# Editing a minibinder against OCA1

The starting design is a 75-residue minibinder against the putative tyrosine-protein phosphatase OCA1 of Saccharomycetales. Its first strand pairs with a target strand, and its first helix rests against a neighboring target helix. All structures here are modeled, and every binding outcome is a prediction drawn from them, not a measurement.

Target: MDILPLSHSSSFSSGSTALDSAPISTPSPVNPNQIISTPPAVAIVPPFNFCPVERQLYRSGQPTPINFPFLRELNLKTILWLAVEDPSDEFLAFVDDNEITLNHLGLVTEGSNPWDQLTETSIVAALQIIMRSDSYPLLVCCGMGRHRTGTVIGCLRRLQGWNLASVSEEYRRFVGARGGRVLIELHIEAFDANSIHIDPQLAPTWFNK

Starting design: MSARLLRSLEIIALDFARLYADSDDDDLSFRFRQYRKGKRVDAEAYRKNGRFYVKYKEHPIGSDRGEEEIREVRD

Modelled complex:
């Protein structure tokens, strides 16, 4: 009688209980000729341009309601909202239901162009929050997760001591086929990392290691 | 709650003051907004006559009703 090969993976992936592993257990109607199938698993869809940045630090484009099951699994405490527009009422309800603090740092001055880059004050405010461990788990997002998010994460990489080639490569990767914006890459390159106050006792665990 | 929320706003405003402590531009300002516990706080950190302030208005989400408060920000 042959011993199954490492059945842990076949048990985990193909076992009858795993196939029935939809998280919902409900009372079923009694119908002897109808097999009560497990409900289809809820689709777990990350927001556009989603990626981990560091432990419990995430980046993305603007979430929509289809992303809410995914975001719930992150157990977010804080969202940094860098987009110009306000969050939708649906997203604000999600934020409140999950006891998340959302900081909208993307507001523009009255009369200014909504295409304007994040101000230095917005970038610094975002980084000060990122550098506090009590903000975690943390999502940083804007409309598409490209330019404004890329500016903050690029400046974070400067703070972490990454070389400029690596910082620029990461920024361009999330921007996609259109390529980076020269003014944003120059801003990241010129960013004064010394403007960020880091309390070693409050810094996130991934920093300095 | 209100003391904790106020401290969170004051941290952002203090960072603004630190960033521009050596500036001579009295038109500097930074508007931000926080959503927490079913409330919205509209806030503005600004410099006036060499001093730094935060003004803020807390109200339920979807309402513009609320009383504006101003506080000087100091280290």
């Amino acid at each position: 009688m042959d011993i199954l090969p490492l059945s842990h993976s076949s048990s985990f992936s193909s076992g009858s209980t795993a196939l029935d592993s939809a998280p919902i257990s409900t009372p079923s109607p009694v119908n002897p000729n109808q097999i009560i199938s497990t409900p289809p698993a809820v689709a777990i869809v990350p927001p556009f341009n989603f990626c981990p940045v560091e432990r419990q630090l995430y980046r993305s484009g603007q979430p929509t309601p289809i992303n809410f099951p995914f975001l719930r699994e992150l157990n977010l405490k804080t969202i940094l909202w860098l987009a110009v527009e306000d969050p939708s009422d649906e997203f604000l309800a999600f934020v409140d239901d999950n006891e998340i603090t959302l900081n909208h740092l993307g507001l523009v001055t009255e009369g200014s162009n909504p295409w304007d880059q994040l101000t230095e004050t917005s970038i610094v405010a975002a980084l000060q929050i990122i550098m506090r461990s009590d903000s975690y788990p943390l999502l940083v997002c804007c409309g598409m997760g490209r330019h404004r998010t890329g500016t903050v994460i690029g400046c974070l990489r400067r703070l972490q001591g990454w070389n400029l080639a690596s910082v620029s490569e990461e920024y361009r990767r999330f921007v996609g086929a259109r390529g980076g914006r020269v003014l944003i890459e120059l801003h990241i390159e010129a960013f004064d990392a010394n403007s960020i106050h880091i309390d070693p006792q409050l810094a996130p665990t991934w920093f300095n290691k | 709650m209100s003391a904790r929320l106020l401290r969170s706003l004051e941290i952002i405003a203090l960072d603004f003051a630190r960033l521009y402590a050596d500036s001579d531009d009295d038109d500097l300002s930074f508007r931000f907004r926080q959503y927490r516990k079913g409330k919205r706080v509209d806030a503005e950190a600004y410099r006036k006559n060499g001093r730094f302030y935060v003004k803020y208005k807390e109200h339920p989400i979807g309402s513009d009703r609320g009383e504006e408060e101003i506080r000087e920000v100091r280290d």

Binder Arg33 and Tyr35 make backbone hydrogen bonds with target His104 and Leu102, while binder Phe16, Leu19 and Phe30 gather around target Thr121. Throughout, residues numbered above 75 are the target's, and the rest are the binder's.

## Tyr20 to Asn, Arg31 to Ala

Tyr20, on the helix, grazes Thr121, and Arg31, on the strand, hydrogen-bonds to the Val108 backbone. Predicted affinity holds about level, so the start remains the incumbent, the best design so far. Asn20 still grazes Thr121 and Ala31 only brushes Leu107, suggesting the arginine's bond is dispensable.

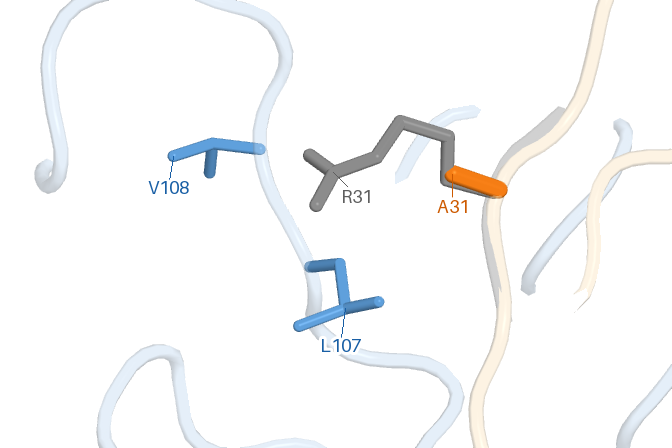
Arg31 to Ala near target Leu107 and Val108, with the old side chain gray, the new orange and target residues blue. Each close-up shows one of several predicted models, with close polar atoms joined by dashes; the text goes by what most predictions agree on, which may be fewer bonds.

## Tyr20 to Gln, Phe30 to His

Tyr20 skims Thr121, while the strand's Phe30 lies against Thr121, Ser122 and Ala125. This mutant scores below the incumbent. Gln20 keeps the light touch, but His30 loses Ala125; a smaller, polar ring probably covers this patch less well.

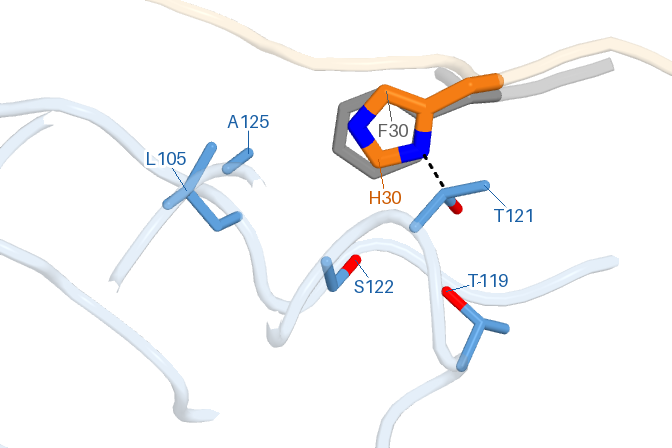
Phe30 to His beside target Thr121, Ser122 and Ala125.

## Arg36 to Lys, Gly38 to Asp

Arg36 leans on Thr101, and the backbone of Gly38, in the following loop, bonds to Asp96. Predicted binding is essentially unchanged. Both replacements make only glancing contact, so those interactions seem to contribute little.

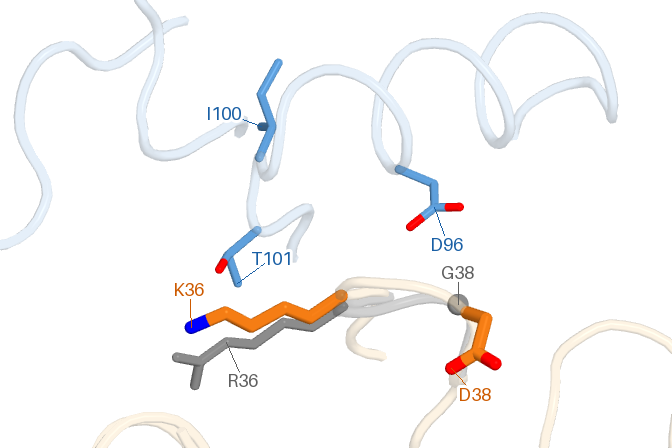
Arg36 to Lys and Gly38 to Asp near target Asp96, Ile100 and Thr101.

## Leu19 to Thr, Gln34 to His

Leu19 contacts Glu120, Thr121 and Val124; Gln34 touches Thr101 and hydrogen-bonds to Asn103. The mutant roughly ties the incumbent. Thr19 keeps Val124 and bonds to Gln128, and His34 preserves the Asn103 bond, perhaps offsetting lost packing, including that of Phe16 and Arg36.

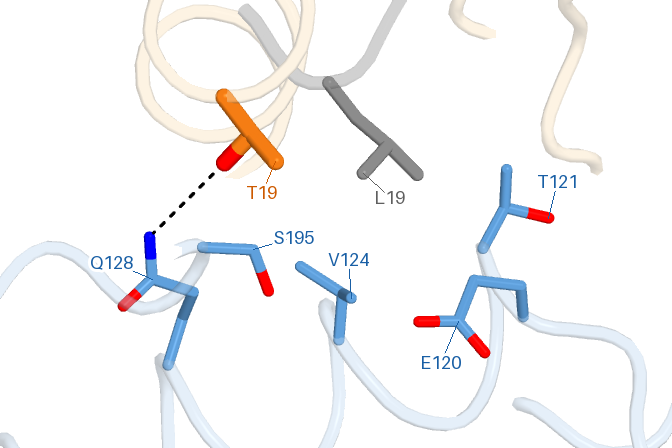
Leu19 to Thr near target Val124 and Gln128.

## Phe30 to Gln, Tyr35 to Ile

Phe30 covers the target helix, and Tyr35 nestles among Pro87, Leu92 and Leu102. Predicted affinity decreases sharply. Gln30 bonds to Thr119 but gives up Ser122 and Ala125; Ile35 keeps the backbone pairing but loses Pro87. Lost aromatic packing is the likely cause, though neither edit is isolated.

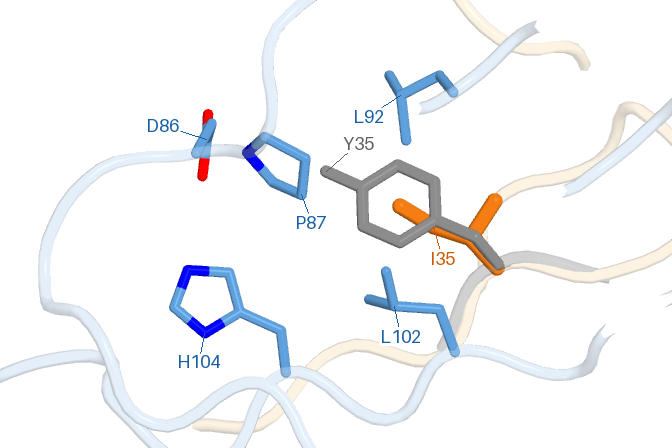
Tyr35 to Ile among target Pro87, Leu92 and Leu102.

## Ile11 to Gln, Ile12 to Ser

On the helix, Ile11 brushes Arg132, and Ile12 brushes Asn103 and Ala125. Predicted binding is weaker. Neither replacement holds a steady contact. Such light contacts hardly explain the result, though serine may also destabilize the helix.

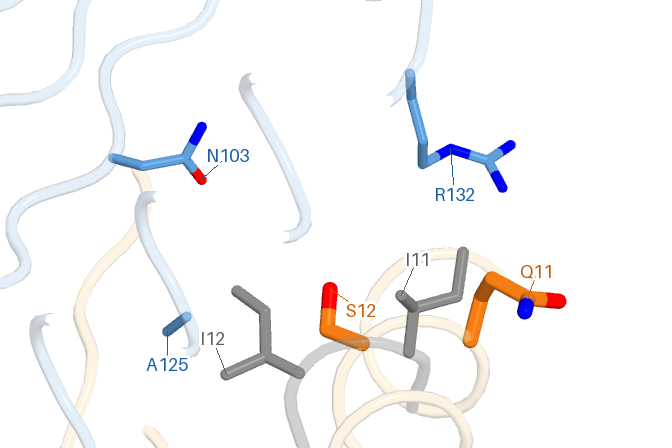
Ile11 to Gln and Ile12 to Ser near target Asn103, Ala125 and Arg132.

## Gly38 to Ala, Ile61 to Ser

Both positions lie in loops, Gly38 bonding to Asp96 and Ile61 just reaching Leu92. Predicted affinity barely moves. Ala38 retains the backbone bond and Arg36 gains one to Thr101, while Ser61 loses a contact that appears marginal.

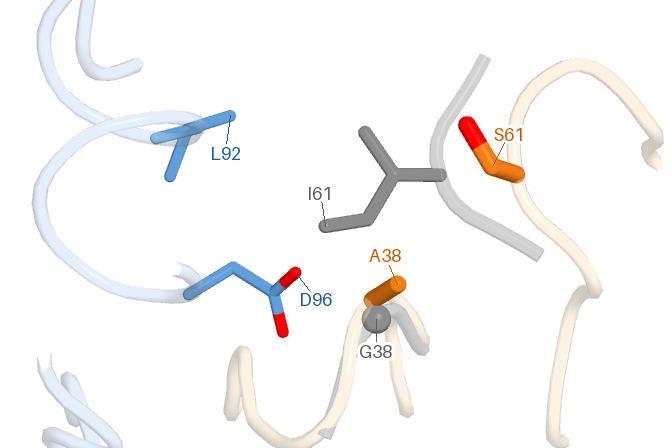
Gly38 to Ala and Ile61 to Ser near target Leu92 and Asp96.

## Phe30 to Asn, Arg36 to Gln

Phe30 spans Thr121, Ser122 and Ala125, and Arg36 rests on Thr101. The pair scores below the incumbent. Each amide hydrogen-bonds to its neighboring threonine, but Asn30 misses Ser122 and Ala125. The bonds apparently cannot replace the ring's broad surface.

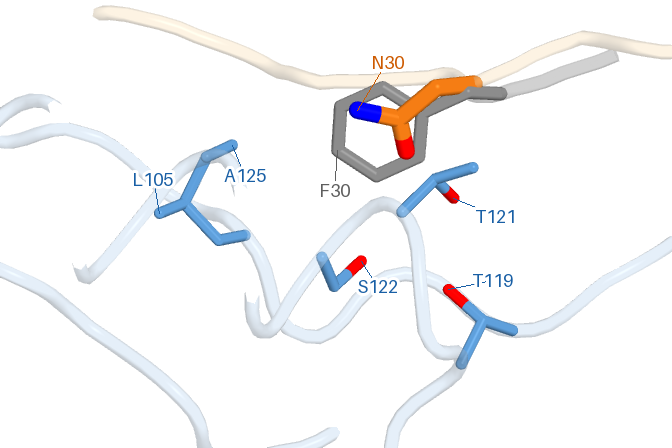
Phe30 to Asn beside target Thr121, Ser122 and Ala125.

## Phe32 to Leu, Tyr35 to Trp

Phe32 skims His104, Leu105 and Leu107; Tyr35 sits against Pro87, Leu92 and Leu102. Predicted affinity decreases. Yet Leu32 presses on Asn103 and Leu105, and Trp35 adds Asp86 and His104. The contacts do not explain this, though tryptophan's bulk may fit awkwardly.

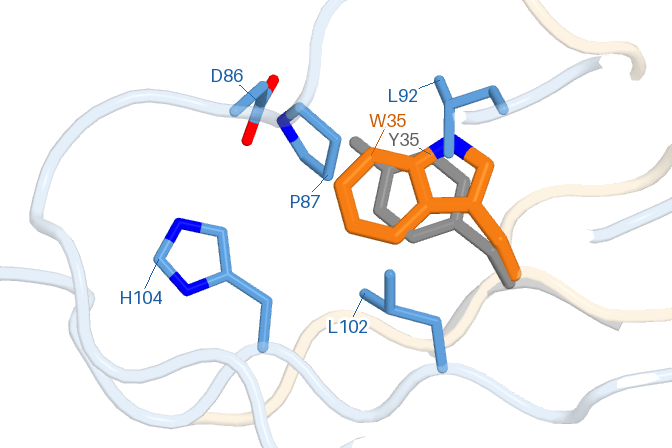
Tyr35 to Trp among target Asp86, Pro87, Leu92, Leu102 and His104.

## Phe16 to Leu, Tyr20 to Asn

Both helix aromatics meet Thr121, Phe16 firmly and Tyr20 lightly. Here predicted binding is weaker. Leu16 keeps that contact, Asn20 loses it, and Arg4 approaches the like-charged Lys77, although Ile11 and Ile12 gain packing. Since Asn20 is tolerated earlier, suspicion falls on Leu16.

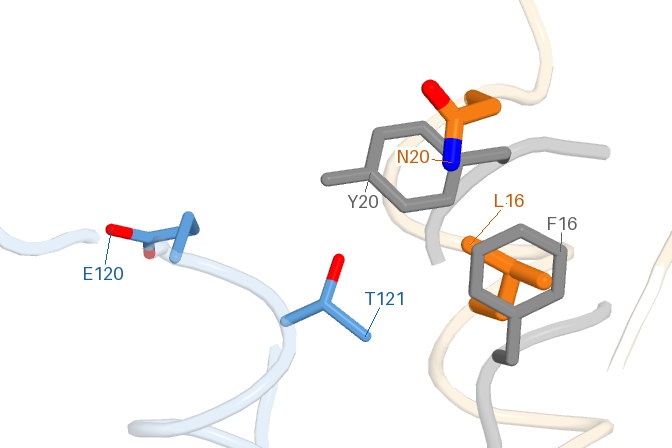
Phe16 to Leu and Tyr20 to Asn near target Glu120 and Thr121.

## Leu19 to His, Phe30 to Ile

Leu19 and Phe30 share Thr121, together covering the target helix from Glu120 to Ala125. Predicted affinity increases, and this mutant becomes the incumbent. His19 contacts Val124 and Ser195, hydrogen-bonding to the latter's backbone. Ile30 touches only Thr121, which the Ser29 backbone now bonds to. Histidine's polar reach may outweigh the reduced packing.

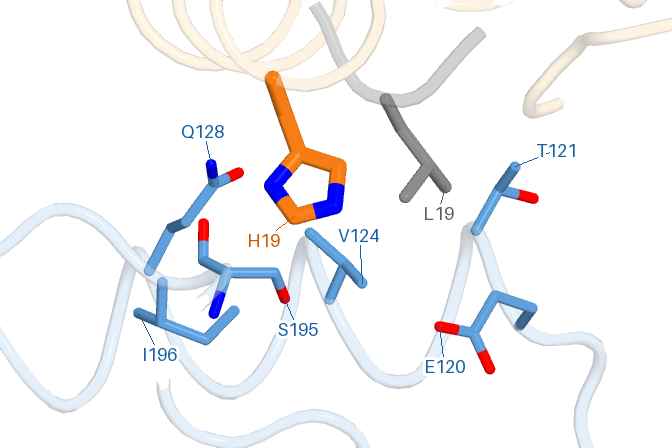
Leu19 to His near target Val124 and Ser195.

## Leu6 to Glu, Ile30 to Phe

Leu6, on the helix, has no steady target contact, and Ile30 meets Thr121 alone. The mutant scores above the incumbent and replaces it. Glu6 stays clear of the target, Phe30 covers Leu105, Thr121, Ser122 and Ala125, and Arg18 reaches His197. The restored ring probably helps most, though Glu6 could contribute.

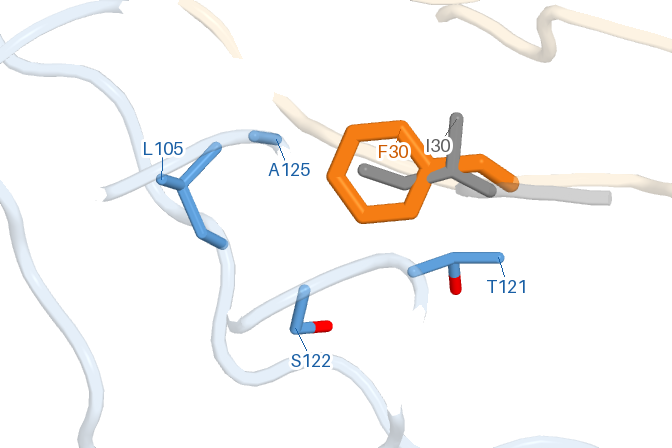
Ile30 to Phe against target Leu105, Thr121, Ser122 and Ala125.

## Arg31 to Leu, Gln34 to Phe

Arg31 lies on Leu107 and bonds to Val108; Gln34 lies on Thr101 and bonds to Asn103. Predicted binding weakens. Leu31 and Phe34 touch Leu107 and Asn103 respectively, without hydrogen bonds, and Asp15 loses its backbone bond to Gln128. With Arg31 replaceable earlier, the bulky Phe34 seems the likelier cause.

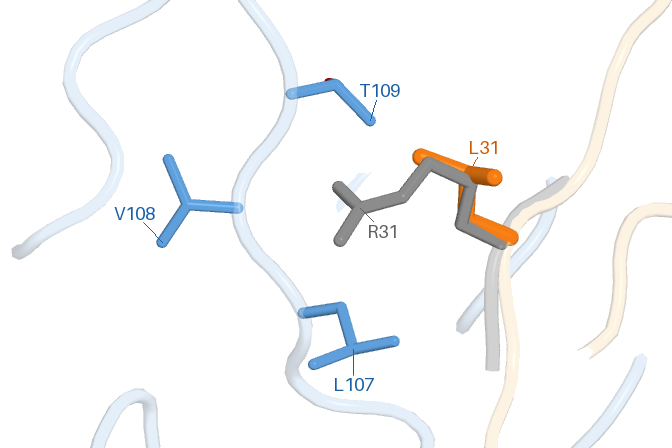
Arg31 to Leu near target Leu107 and Val108.

## Ile11 to Val, Phe32 to Trp

Ile11 now rests on Arg132, while Phe32 skims the target around Leu105. Predicted affinity stays about the same. Val11 keeps Arg132 and Trp32 settles on Leu105, but Arg18 leaves His197, possibly an even trade.

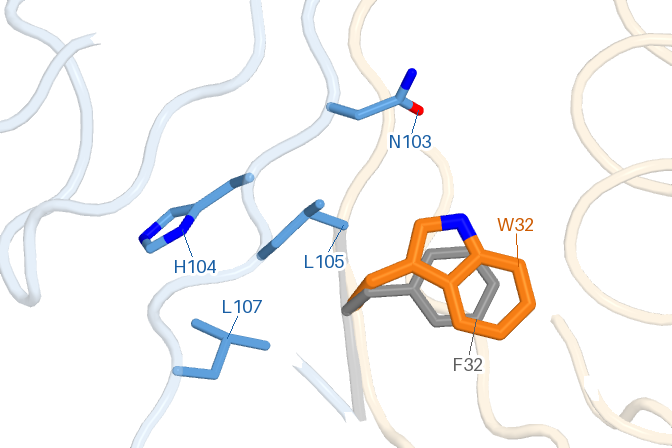
Phe32 to Trp near target His104, Leu105 and Leu107.

## Ile11 to Asp, His19 to Tyr

Ile11 contacts Arg132, and His19 spans Val124 and Ser195. This mutant scores about level with the incumbent. Asp11 forms a salt bridge with Arg132, perhaps offset by repulsion from Asp134. Tyr19 bonds to Glu120 instead of Ser195 and adds Ile196, suggesting another polar ring can serve.

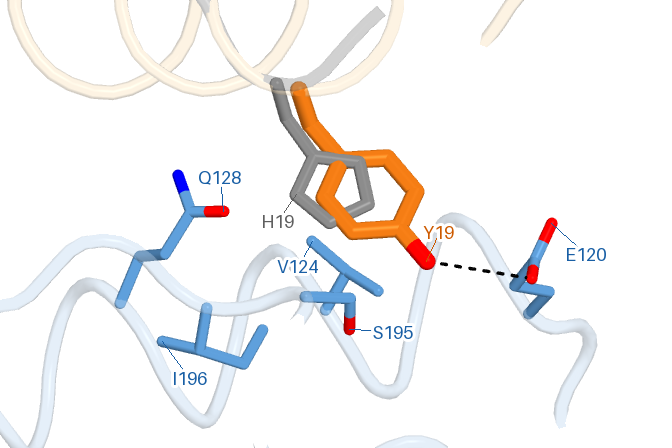
His19 to Tyr among target Glu120, Val124, Ser195 and Ile196.

## Phe32 to Ile, Arg36 to Gln

Phe32 lightly meets His104, Leu105 and Leu107, and Arg36 lies against Thr101. There is little change in predicted binding. Ile32 contacts Asn103 and Leu105, Gln36 bonds to Thr101, and Phe30 slips off Ser122. Both edited positions look permissive.

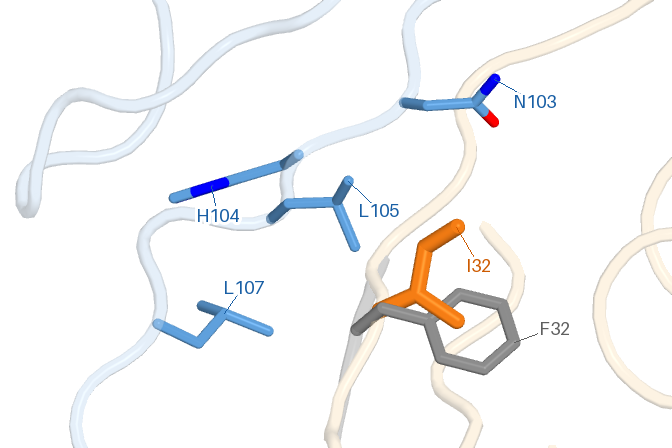
Phe32 to Ile near target Asn103 and Leu105.

## Ser29 to Thr, Gln34 to Phe

On the strand, Ser29 grazes Thr121, and Gln34 engages Thr101 and Asn103. Predicted affinity decreases. Thr29 still grazes, and Phe34 rests on Asn103. Arg7 gains a salt bridge to Asp134, but Asp15 loses its Gln128 bond and Arg31 leaves Leu107. A second decline with Phe34 suggests its ring disturbs the fit.

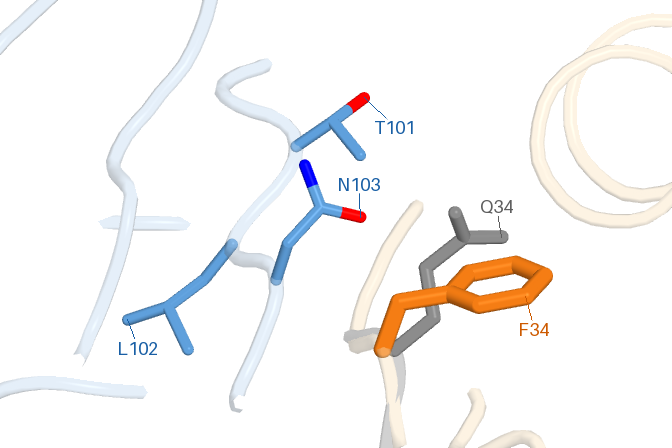
Gln34 to Phe beside target Thr101 and Asn103.

## Asp15 to Ala, Gln34 to Leu

Asp15, on the helix, touches Gln128 and bonds to it through its backbone; Gln34 meets Thr101 and Asn103. Predicted binding is stronger, and both edits are kept. Ala15 and Leu34 rest on Gln128 and Asn103 without hydrogen bonds. Arg4 now contacts Lys77, Arg7 pairs with Asp134 and Ser8 bonds to Asn103, while His19 leaves Ser195. The helix may seat better with these nonpolar side chains, but neither edit can be credited alone.

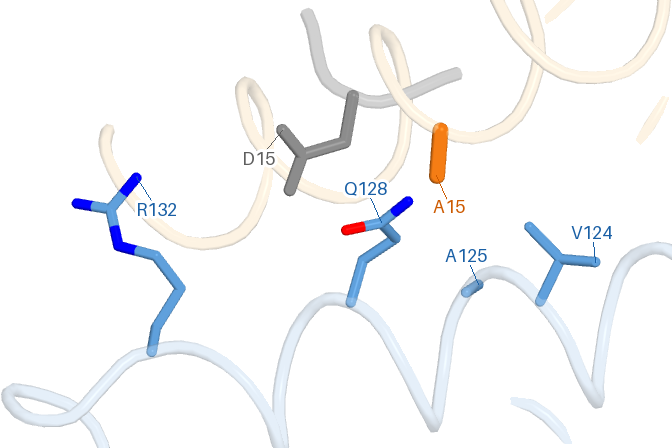
Asp15 to Ala near target Val124, Gln128 and Arg132.

## What OCA1 wants from a binder

This last mutant is the overall best, scoring far above the start with a confidently modeled interface. It carries Leu6 to Glu, Asp15 to Ala, Leu19 to His and Gln34 to Leu.

Final design: MSARLERSLEIIALAFARHYADSDDDDLSFRFRLYRKGKRVDAEAYRKNGRFYVKYKEHPIGSDRGEEEIREVRD

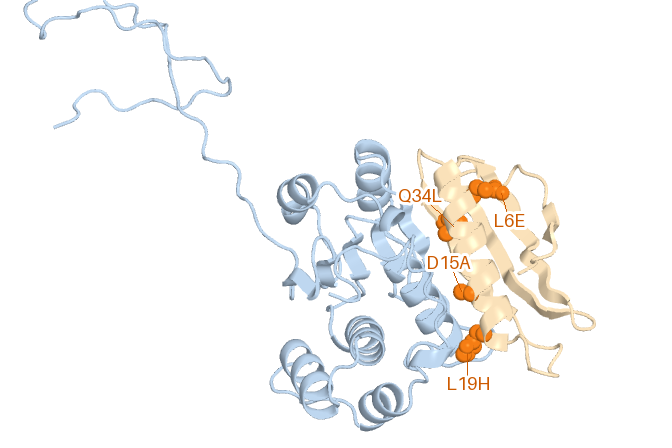
The final complex, with target pale blue, binder pale orange and side chains that differ from the start as orange spheres.

The predictions favor a strand paired with target Leu102 and His104, carrying phenylalanine at binder position 30 against Leu105 and Thr121, and tyrosine at 35 against Pro87 and Leu92. Arg33 adds a salt bridge to Asp86, though no mutant tests it.

On the binder helix, they favor hydrophobic Ile12 and Phe16, a polar ring at 19, and a small Ala15 together with the strand's Leu34. Positions 11, 31, 32, 36 and 38 accept some variety. They disfavor polar residues at 30, isoleucine or tryptophan at 35, and phenylalanine at 34. Because every mutant carries two edits, each of these single-position preferences is an inference.